The target is an argininosuccinate lyase C-terminal domain-containing protein from Mesangiospermae.

Target sequence: MGDSSASYIHLVHHLIEECIIFNMSKEECMETLSKHANIKPIITSTVWKELEKENREFFEAYTKSREAGSSEMVTKQRIQKMLFDLTQSGDNSTTTDDDGDESESDD

Starting nanobody, numbered sequentially: QVQLQESGGGLVQPGGSLRLSCAASGSISGVFYVGWYRQAPGKQREPVAISSVFGLTYYAEPVKGRFTISRDNAQNKVYLQMNSLKPEDTAVYYCWLGDIFEGLESWGQGTQVTVSS

Co-folded model of the target and the binder:
């Protein structure tokens, strides 16, 4: 059951998390992932909307934080270093535990 | 600021299992990352397992396939199921929250895990 489609959606979820760490809007994320990762904007938009539906408390706070213009780059850099140390590109497996419309994946 | 308290550590033989629990004093449902770090004697504290608000999980290479992080937002708890434990897993394990808003981190006081025959 772990086919390339599930891995692709998992990658899109991961990349959206990176965009959120960089304080991007949905539209900025769509453009960035299209330009740098060759992900069709409709796919990014679809995944983003599903995340909003499932995580309303988080996205309400995120939107408020973006509108206030507040963000702390030092903490975001530390989070990115932590993820880099854990996930090391180049063959580390990744799965999610979301039971919505995907099988679970990790990393 | 959310306060964190770990439990579930102890002494276990190689190949054994432990389940760590972390109780948070407030809501974790909107917290971007929750997870576990560990620190072995004489070594730097290192991340072990991280769970995102969206349900993605990330593991350090030495623990992949053996450890499972889970998040219970309703009870404000984070768990680390540790299976097939090895002596090199011996460390103090710390619960951690990494909130991307306002640069806040919270750390527990740690729980000792000792794996020895």
């Amino acid at each position: 059951m772990g086919d390339s489609s599930a891995s692709y959606i998992h990658l899109v979820h991961h990349l959206i998390e990176e965009c959120i760490i960089f304080n991007m809007s949905k539209e900025e994320c769509m453009e960035t992932l299209s330009k740098h990762a060759n992900i069709k904007p409709i796919i990014t938009s679809t995944v983003w909307k599903e995340l909003e539906k499932e995580n309303r408390e988080f996205f309400e706070a995120y939107t408020k934080s973006r509108e206030a213009g507040s963000s702390e780059m030092v903490t975001k850099q530390r989070i990115q270093k932590m993820l880099f140390d854990l996930t090391q590109s180049g063959d580390n497996s990744t799965t999610t535990d979301d039971d919505g419309d995907e099988s679970e994946s990790d990393d | 600021q959310v306060q964190l308290q770990e439990s579930g550590g102890g002494l276990v033989q190689p190949g054994g299992s432990l389940r760590l629990s972390c109780a948070a004093s407030g809501s974790i449902s909107g917290v971007f990352y929750v997870g576990w770090y560990r620190q072995a004697p004489g070594k730097q504290r290192e991340p072990v397992a991280i769970s995102s608000v969206f349900g993605l999980t990330y593991y350090a290479e030495p623990v992949k396939g053996r450890f499972t992080i889970s998040r219970d937002n309703a009870q404000n708890k984070v768990y680390l199921q540790m299976n097939s434990l090895k002596p090199e897993d011996t460390a103090v394990y710390y619960c951690w929250l990494g909130d991307i808003f306002e640069g806040l981190e919270s750390w527990g006081q740690g729980t000792q895990v000792t794996v020895s025959s």

All structures and outcomes here are computed predictions, with no experiment to confirm them.

## Step 1: F54M + L56V

In the binder's CDR2, Phe54 nestles among target Glu17, Ile20, Leu51, Asn55, Phe58 and Phe59, while Leu56 lies along target His10, His13, His14 and Glu17. The variant is predicted to bind far worse, so the starting design remains the baseline. No reliable pose emerges, leaving lost packing as only a plausible cause.

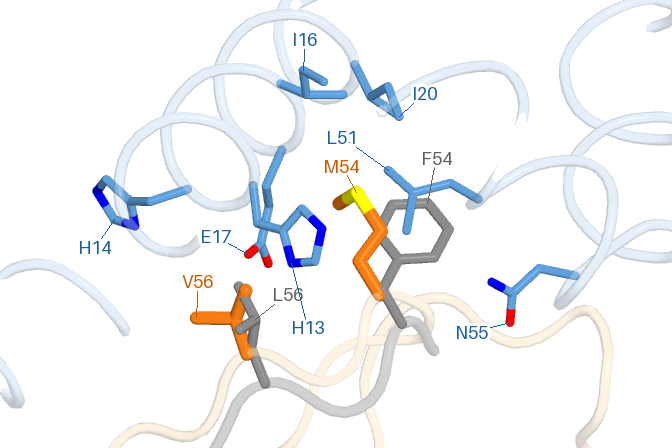
F54M + L56V near target His13, Glu17 and Ile20, with old side chains gray, new ones orange and target residues blue. The close-ups each come from a single predicted structure, whose polar contacts are dashed; the description keeps to bonds found in a majority of the models.

## Step 2: E102D + E105D

Both swaps shorten a CDR3 acid: Glu102 grazes target Glu72, and Glu105 forms a salt bridge with target Arg78. Predicted binding improves, making this the new baseline. Asp102 brushes target Thr75, Asp105 rests against target Arg78, and the binder's Gly103 backbone gains a hydrogen bond to that arginine. Shorter side chains may let the loop settle closer.

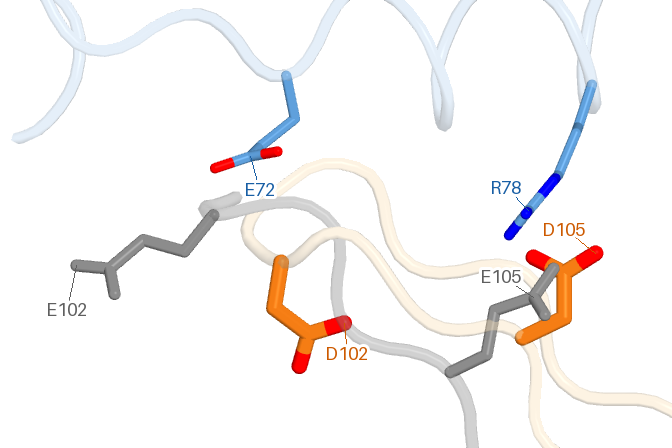
E102D + E105D with target Glu72 and Arg78.

## Step 3: S52R + G103N

Ser52 in CDR2 hydrogen-bonds to target Glu17, and Gly103 has its backbone bond to target Arg78. This pair is predicted to bind far worse. Arg52 forms salt bridges with target Glu17 and Glu18, but the pose shifts, binder Tyr33 loses its bond to Glu17, and Asn103 finds no lasting partner. Arginine may be too bulky here despite its complementary charge.

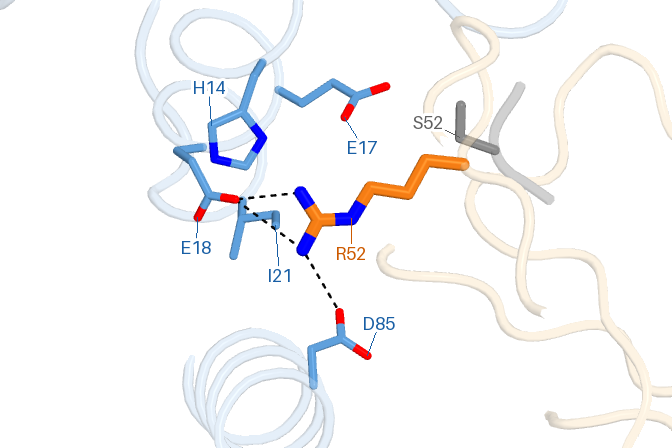
S52R with target His14, Glu17 and Glu18.

## Step 4: S29L + D105N

Ser29 in CDR1 only skims target Glu57, whereas Asp105 leans on target Arg78. Modelled binding falls sharply. Leu29 stays peripheral, and Asn105 hardly reaches the arginine. Losing the negative charge beside it is the likelier cause, though neither swap is tested alone.

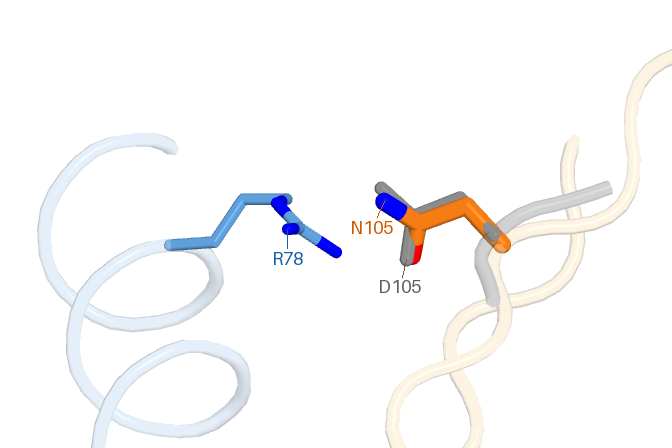
D105N beside target Arg78.

## Step 5: Y33P + D102N

Tyr33 in CDR1 hydrogen-bonds to target Glu17 and presses against target Ile79, Met82 and Leu83; Asp102 just reaches target Thr75. The design is predicted to bind far worse and cannot be placed reliably. Proline removes both ring and hydroxyl and may also distort the backbone.

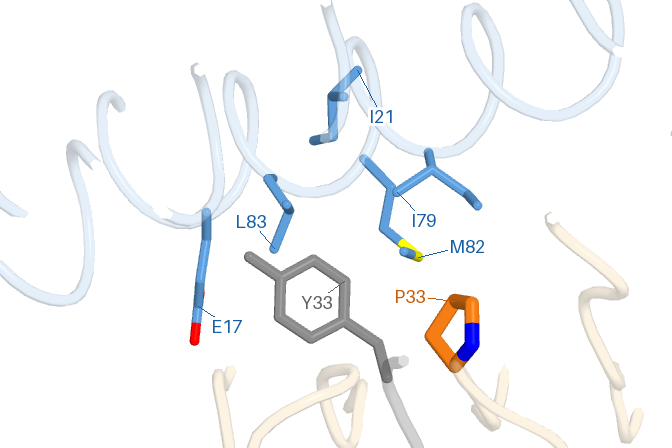
Y33P with target Glu17, Ile79, Met82 and Leu83.

## Step 6: S52N + D99P

Binder Ser52 bonds to target Glu17, while Asp99 in CDR3 lightly touches target Thr75 and Ile79. Much weaker binding is predicted. Asn52 keeps the bond and Pro99 grazes target Arg78, but the binder shifts, losing some packing on target Ile21, Met82 and Leu83. Either a larger residue at 52 or a stiffened CDR3 could be responsible.

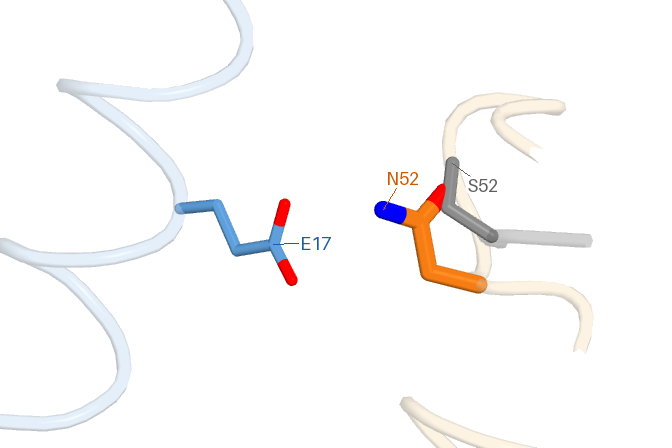
S52N beside target Glu17.

## Step 7: F101V + D102G

Phe101 in CDR3 covers target Phe58, Ala61, Tyr62 and Ser65, and Asp102 sits at the edge of target Thr75. Predicted binding is about unchanged, so the baseline stays. Val101 retains those partners except Ser65, while Gly102 makes no stable contact. A smaller hydrophobic side chain appears adequate at 101.

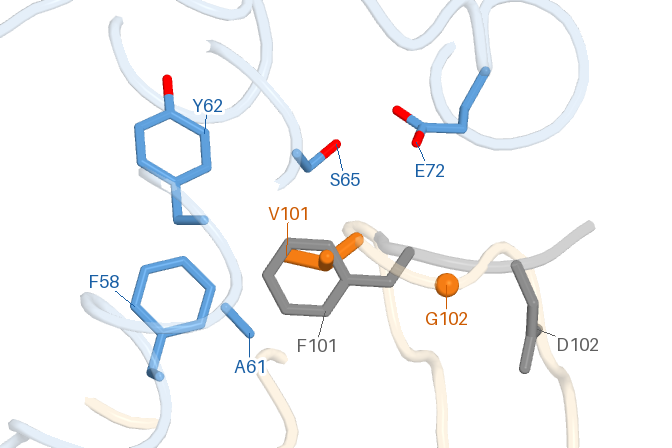
F101V + D102G with target Phe58, Ala61, Tyr62 and Ser65.

## Step 8: F54M + D99E

Binder Phe54 fills the pocket around target Ile20 and Phe58, and Asp99 skims target Thr75 and Ile79. This variant is predicted to bind far worse. Glu99 remains marginal, while Met54 keeps target Glu17, Ile20 and Leu51 but loses Asn55, Phe58 and Phe59. Binder Tyr33 also loses its hydrogen bond. A flexible chain probably replaces a ring poorly among aromatic neighbors.

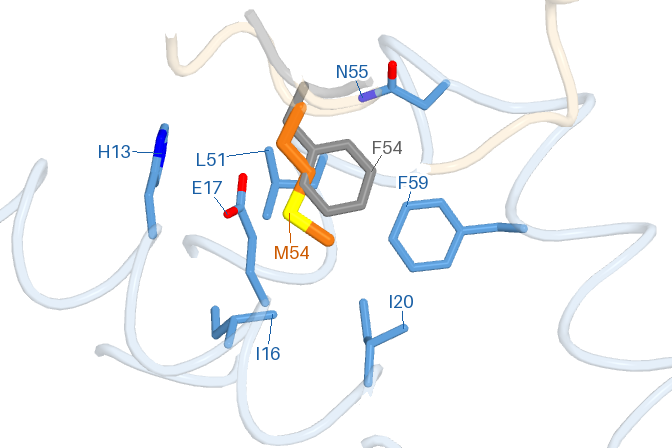
F54M with target Ile20, Leu51, Asn55 and Phe59.

## Step 9: Y33F + Y58K

Both binder tyrosines hydrogen-bond to target Glu17; Tyr58, in CDR2, also bonds to target His14 and lies against it and Leu86. The prediction is for worse binding. Phe33 preserves the hydrophobic packing without the bond, and Lys58 makes only glancing contacts. The missing hydroxyls likely contribute.

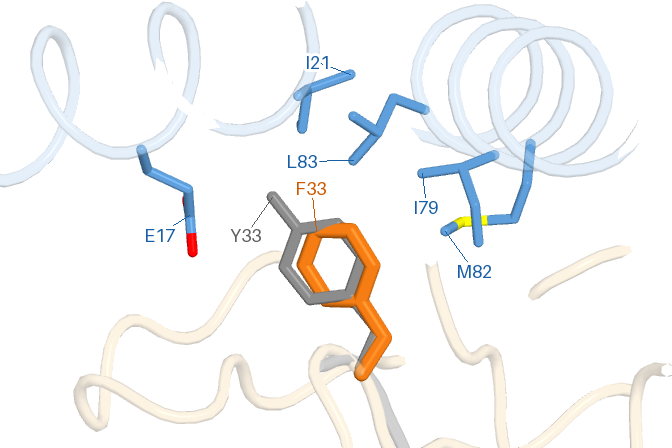
Y33F with target Glu17, Ile21, Ile79 and Met82.

## Step 10: F54L + L56S

Binder Phe54 sits in its largely hydrophobic pocket, with Leu56 against target His13 and His14. Computed binding is far worse. Leu54 still reaches target Phe58 and Phe59 and adds a backbone bond to His13, but misses Ile20 and Leu51. Ser56 bonds to target Glu17 as binder Tyr33 lets go of it. The new polar contacts apparently cannot make up for a partly filled pocket.

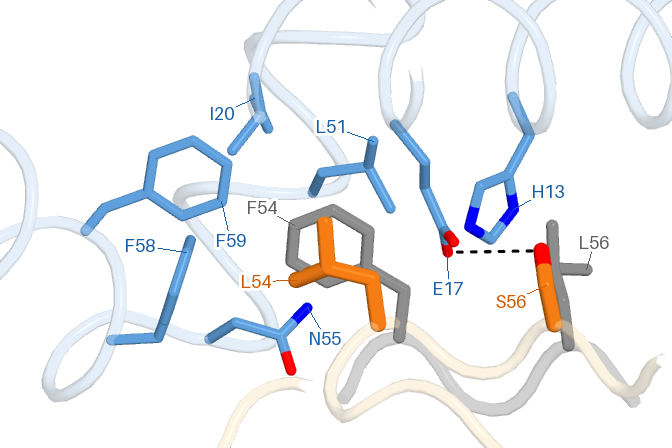
F54L + L56S with target His13, Glu17, Ile20 and Phe58.

## Step 11: Y58L + L104Y

Binder Tyr58 engages target His14, Glu17 and Leu86, while Leu104 in CDR3 brushes target Thr75 and Arg78. Together the swaps are predicted to bind worse. Leu58 holds only target Leu86, and Tyr104 stays on the fringe, suggesting that hydrophobicity alone is insufficient at 58.

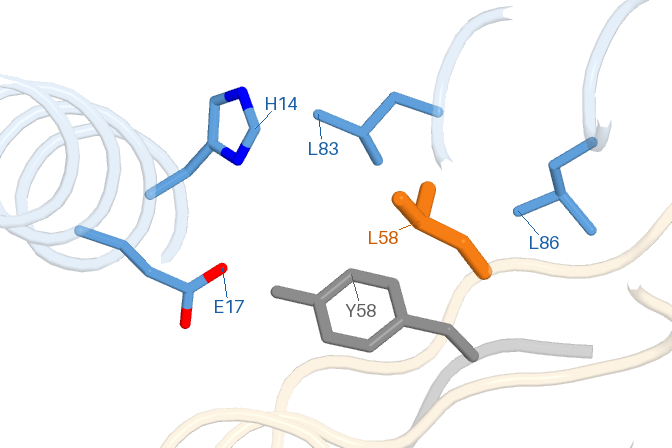
Y58L with target His14, Glu17 and Leu86.

## Step 12: I50V + Y58I

Ile50 in CDR2 contacts target Met82 and Leu86, and Tyr58 bonds to target His14 and Glu17. Predicted affinity declines. Val50 keeps its partners, but Ile58 reaches only target Leu86, again pointing to the tyrosine's lost bonds.

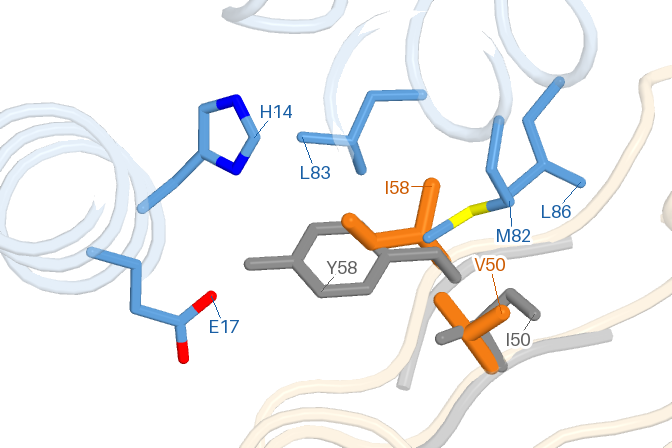
I50V + Y58I with target His14, Glu17, Met82 and Leu86.

## Step 13: F54N + G103S

Binder Phe54 spans its pocket from target Ile20 to Phe59, and Gly103 bonds to target Arg78. The result is predicted to bind far worse. There is no dependable pose to inspect, but a small polar amide probably suits this pocket badly.

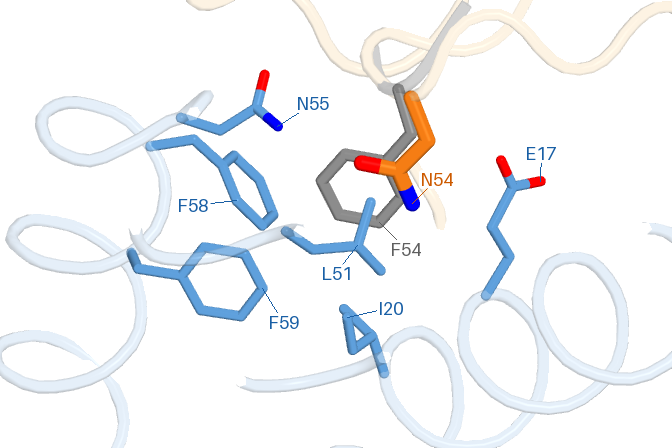
F54N laid onto the baseline's pose, with target Ile20, Leu51, Phe58 and Phe59.

## Step 14: I100S + G103S

Ile100 in CDR3 touches target Phe58, Tyr62 and Ile79, while the Gly103 backbone holds target Arg78. Modelled binding worsens greatly. Ser100 merely grazes target Thr75 and Ile79, and Ser103 bonds to target Glu72 instead. Lost hydrophobic packing, the lost backbone bond or both may explain the drop.

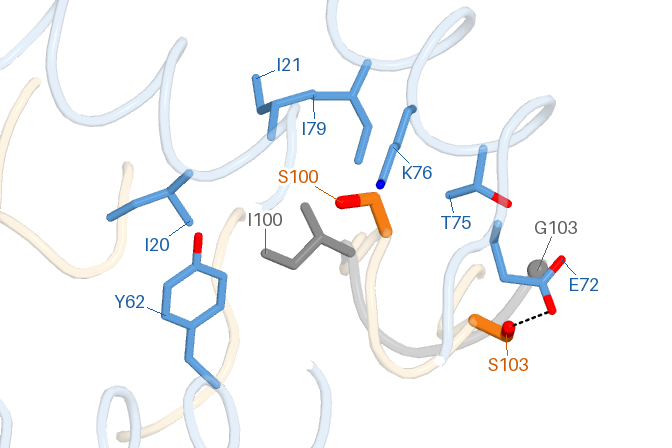
I100S + G103S with target Tyr62, Glu72, Thr75 and Ile79.

## Step 15: G98Q + I100L

Gly98 in CDR3 scarcely reaches target Ile79, which binder Ile100 contacts along with target Phe58 and Tyr62. The pair is predicted to bind better and becomes the baseline. Gln98 lies against target Thr75 and Ile79 and hydrogen-bonds to Arg78, while Leu100 keeps the aromatic partners. Glutamine plausibly fills unused space, though the gain belongs to the swaps jointly.

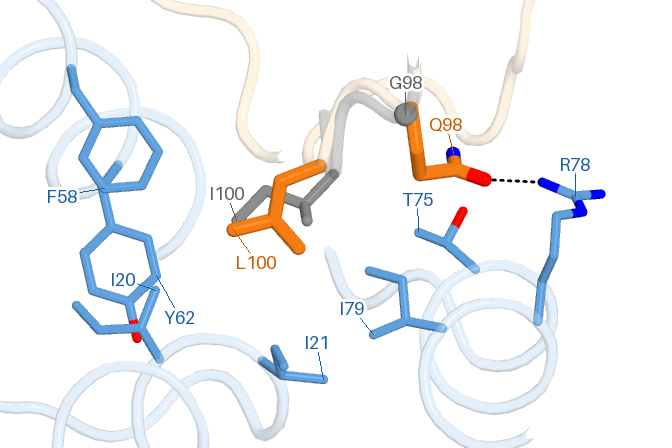
G98Q + I100L with target Phe58, Tyr62, Thr75, Arg78 and Ile79.

## Step 16: G30T + S52R

Gly30 in CDR1 makes faint contact with target Phe58, and Ser52 bonds to target Glu17. Far worse binding is predicted. Thr30 meets target Glu57, Phe58 and Ala61, and Arg52 again bridges to target Glu17 and Glu18. The pose shifts as in step 3, now taking binder Tyr33 off target Ile79 and Met82, which casts further suspicion on arginine's bulk.

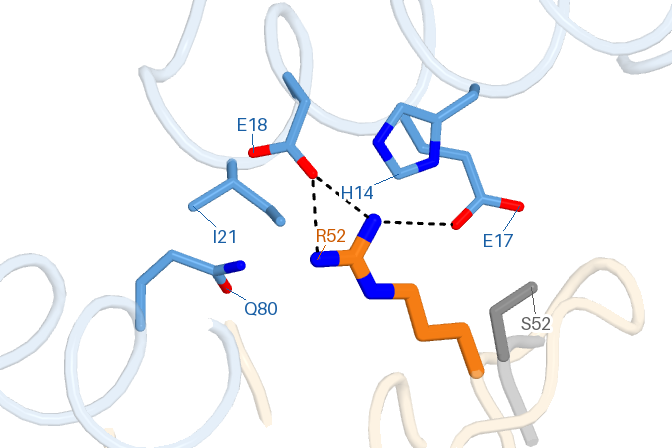
S52R with target Glu17, Glu18 and Ile21.

## Step 17: G30T + G103E

Binder Gly30 skims target Phe58, while Gly103 offers its backbone to target Arg78. This combination is predicted to bind better and is carried forward. Thr30 rests on target Glu57 and Phe58, and binder Asp102 gains a backbone bond to target Thr75. Glu103 preserves the Arg78 bond, though it approaches the like-charged target Glu72. The added contacts may outweigh that repulsion, but neither swap can be credited alone.

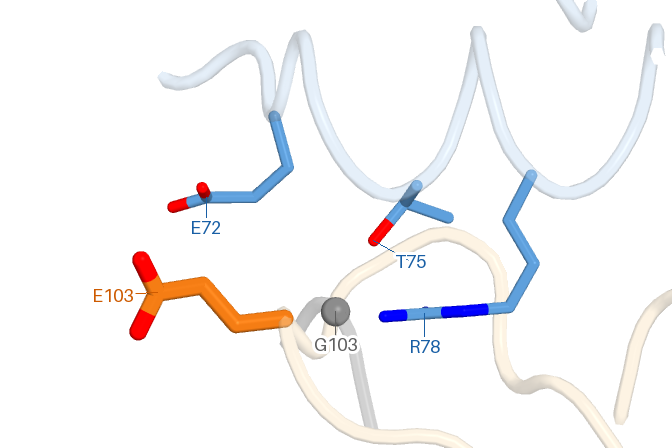
G103E with target Glu72, Thr75 and Arg78.

## Step 18: Y33H + Y58V

Binder Tyr33 now contacts target Ile21, Ile79 and Met82, Tyr58 contacts target His14 and Leu86, and both bond to target Glu17. Predicted binding drops steeply. His33 touches target Met82 and Leu83, Val58 only target Leu86, and binder Gln98 loses its bond to target Arg78. Removing both tyrosines from Glu17 is a likely cause.

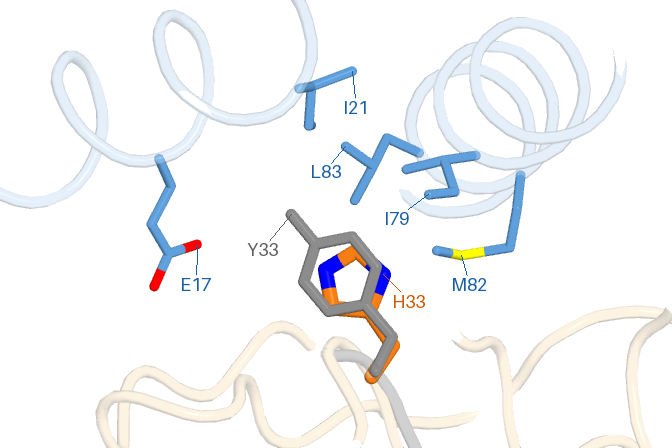
Y33H with target Glu17, Ile79, Met82 and Leu83.

## Step 19: Y33S + L56N

Binder Tyr33 links target Glu17 to the hydrophobic patch around Ile79, and Leu56 lies over target His13, His14 and Glu17. The variant is predicted to bind far worse. Asn56 gains a bond to target Glu17, but Ser33 hardly reaches the patch, probably leaving a gap where the ring was.

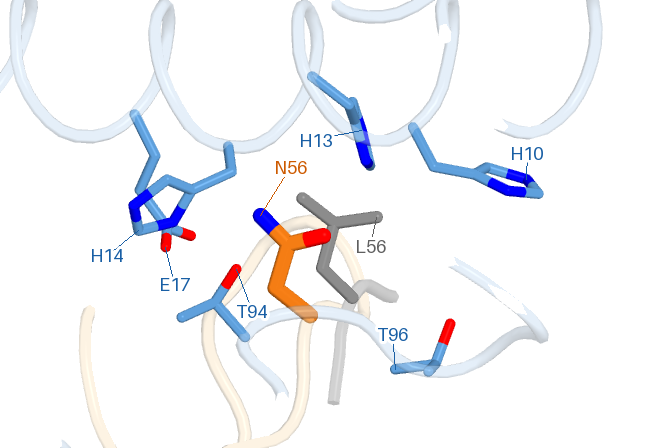
L56N with target His13, His14 and Glu17.

## What the target wants

The best design is the baseline from step 17, carrying G30T + G98Q + I100L + E102D + G103E + E105D. It is predicted to bind far better than the start, with a confidently modelled interface.

Final sequence: QVQLQESGGGLVQPGGSLRLSCAASGSISTVFYVGWYRQAPGKQREPVAISSVFGLTYYAEPVKGRFTISRDNAQNKVYLQMNSLKPEDTAVYYCWLQDLFDELDSWGQGTQVTVSS

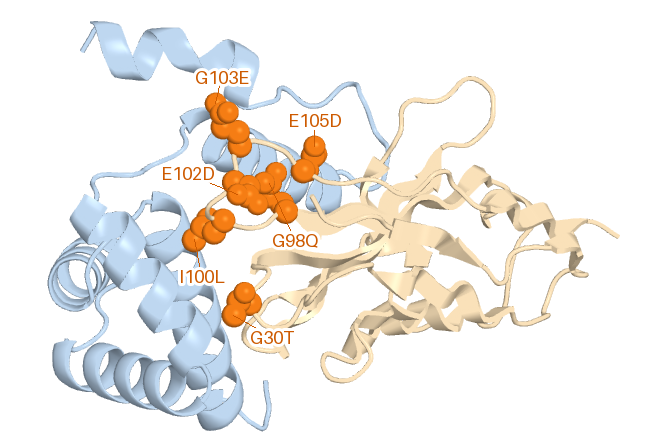
The final complex, with the target pale blue, the binder pale orange and side chains that differ from the start as orange spheres.

The predictions favor keeping the binder's aromatic core. Phe54 fills the pocket lined by target Ile20, Leu51, Phe58 and Phe59. Binder Tyr33 and Tyr58 combine ring packing with hydrogen bonds to target Glu17, which a small Ser52 also holds. Every variant altering any of these positions fares worse, although swaps always come in pairs, so individual roles are inferred. Binder Phe32, Tyr37, Pro47 and Trp96 add packing but are never varied.

The predicted gains lie around that core. They favor threonine at binder position 30, glutamine at 98, a hydrophobic residue at 100, and short acids at 102 and 105, with Asp105 and the backbone of 103 both engaging target Arg78. Position 101 appears to tolerate a smaller hydrophobic side chain.

The same predictions argue against replacing the core rings, enlarging residue 52, making 100 small and polar, or neutralizing 105. A new salt bridge or hydrogen bond is not expected to help when it comes at the cost of the core's packing.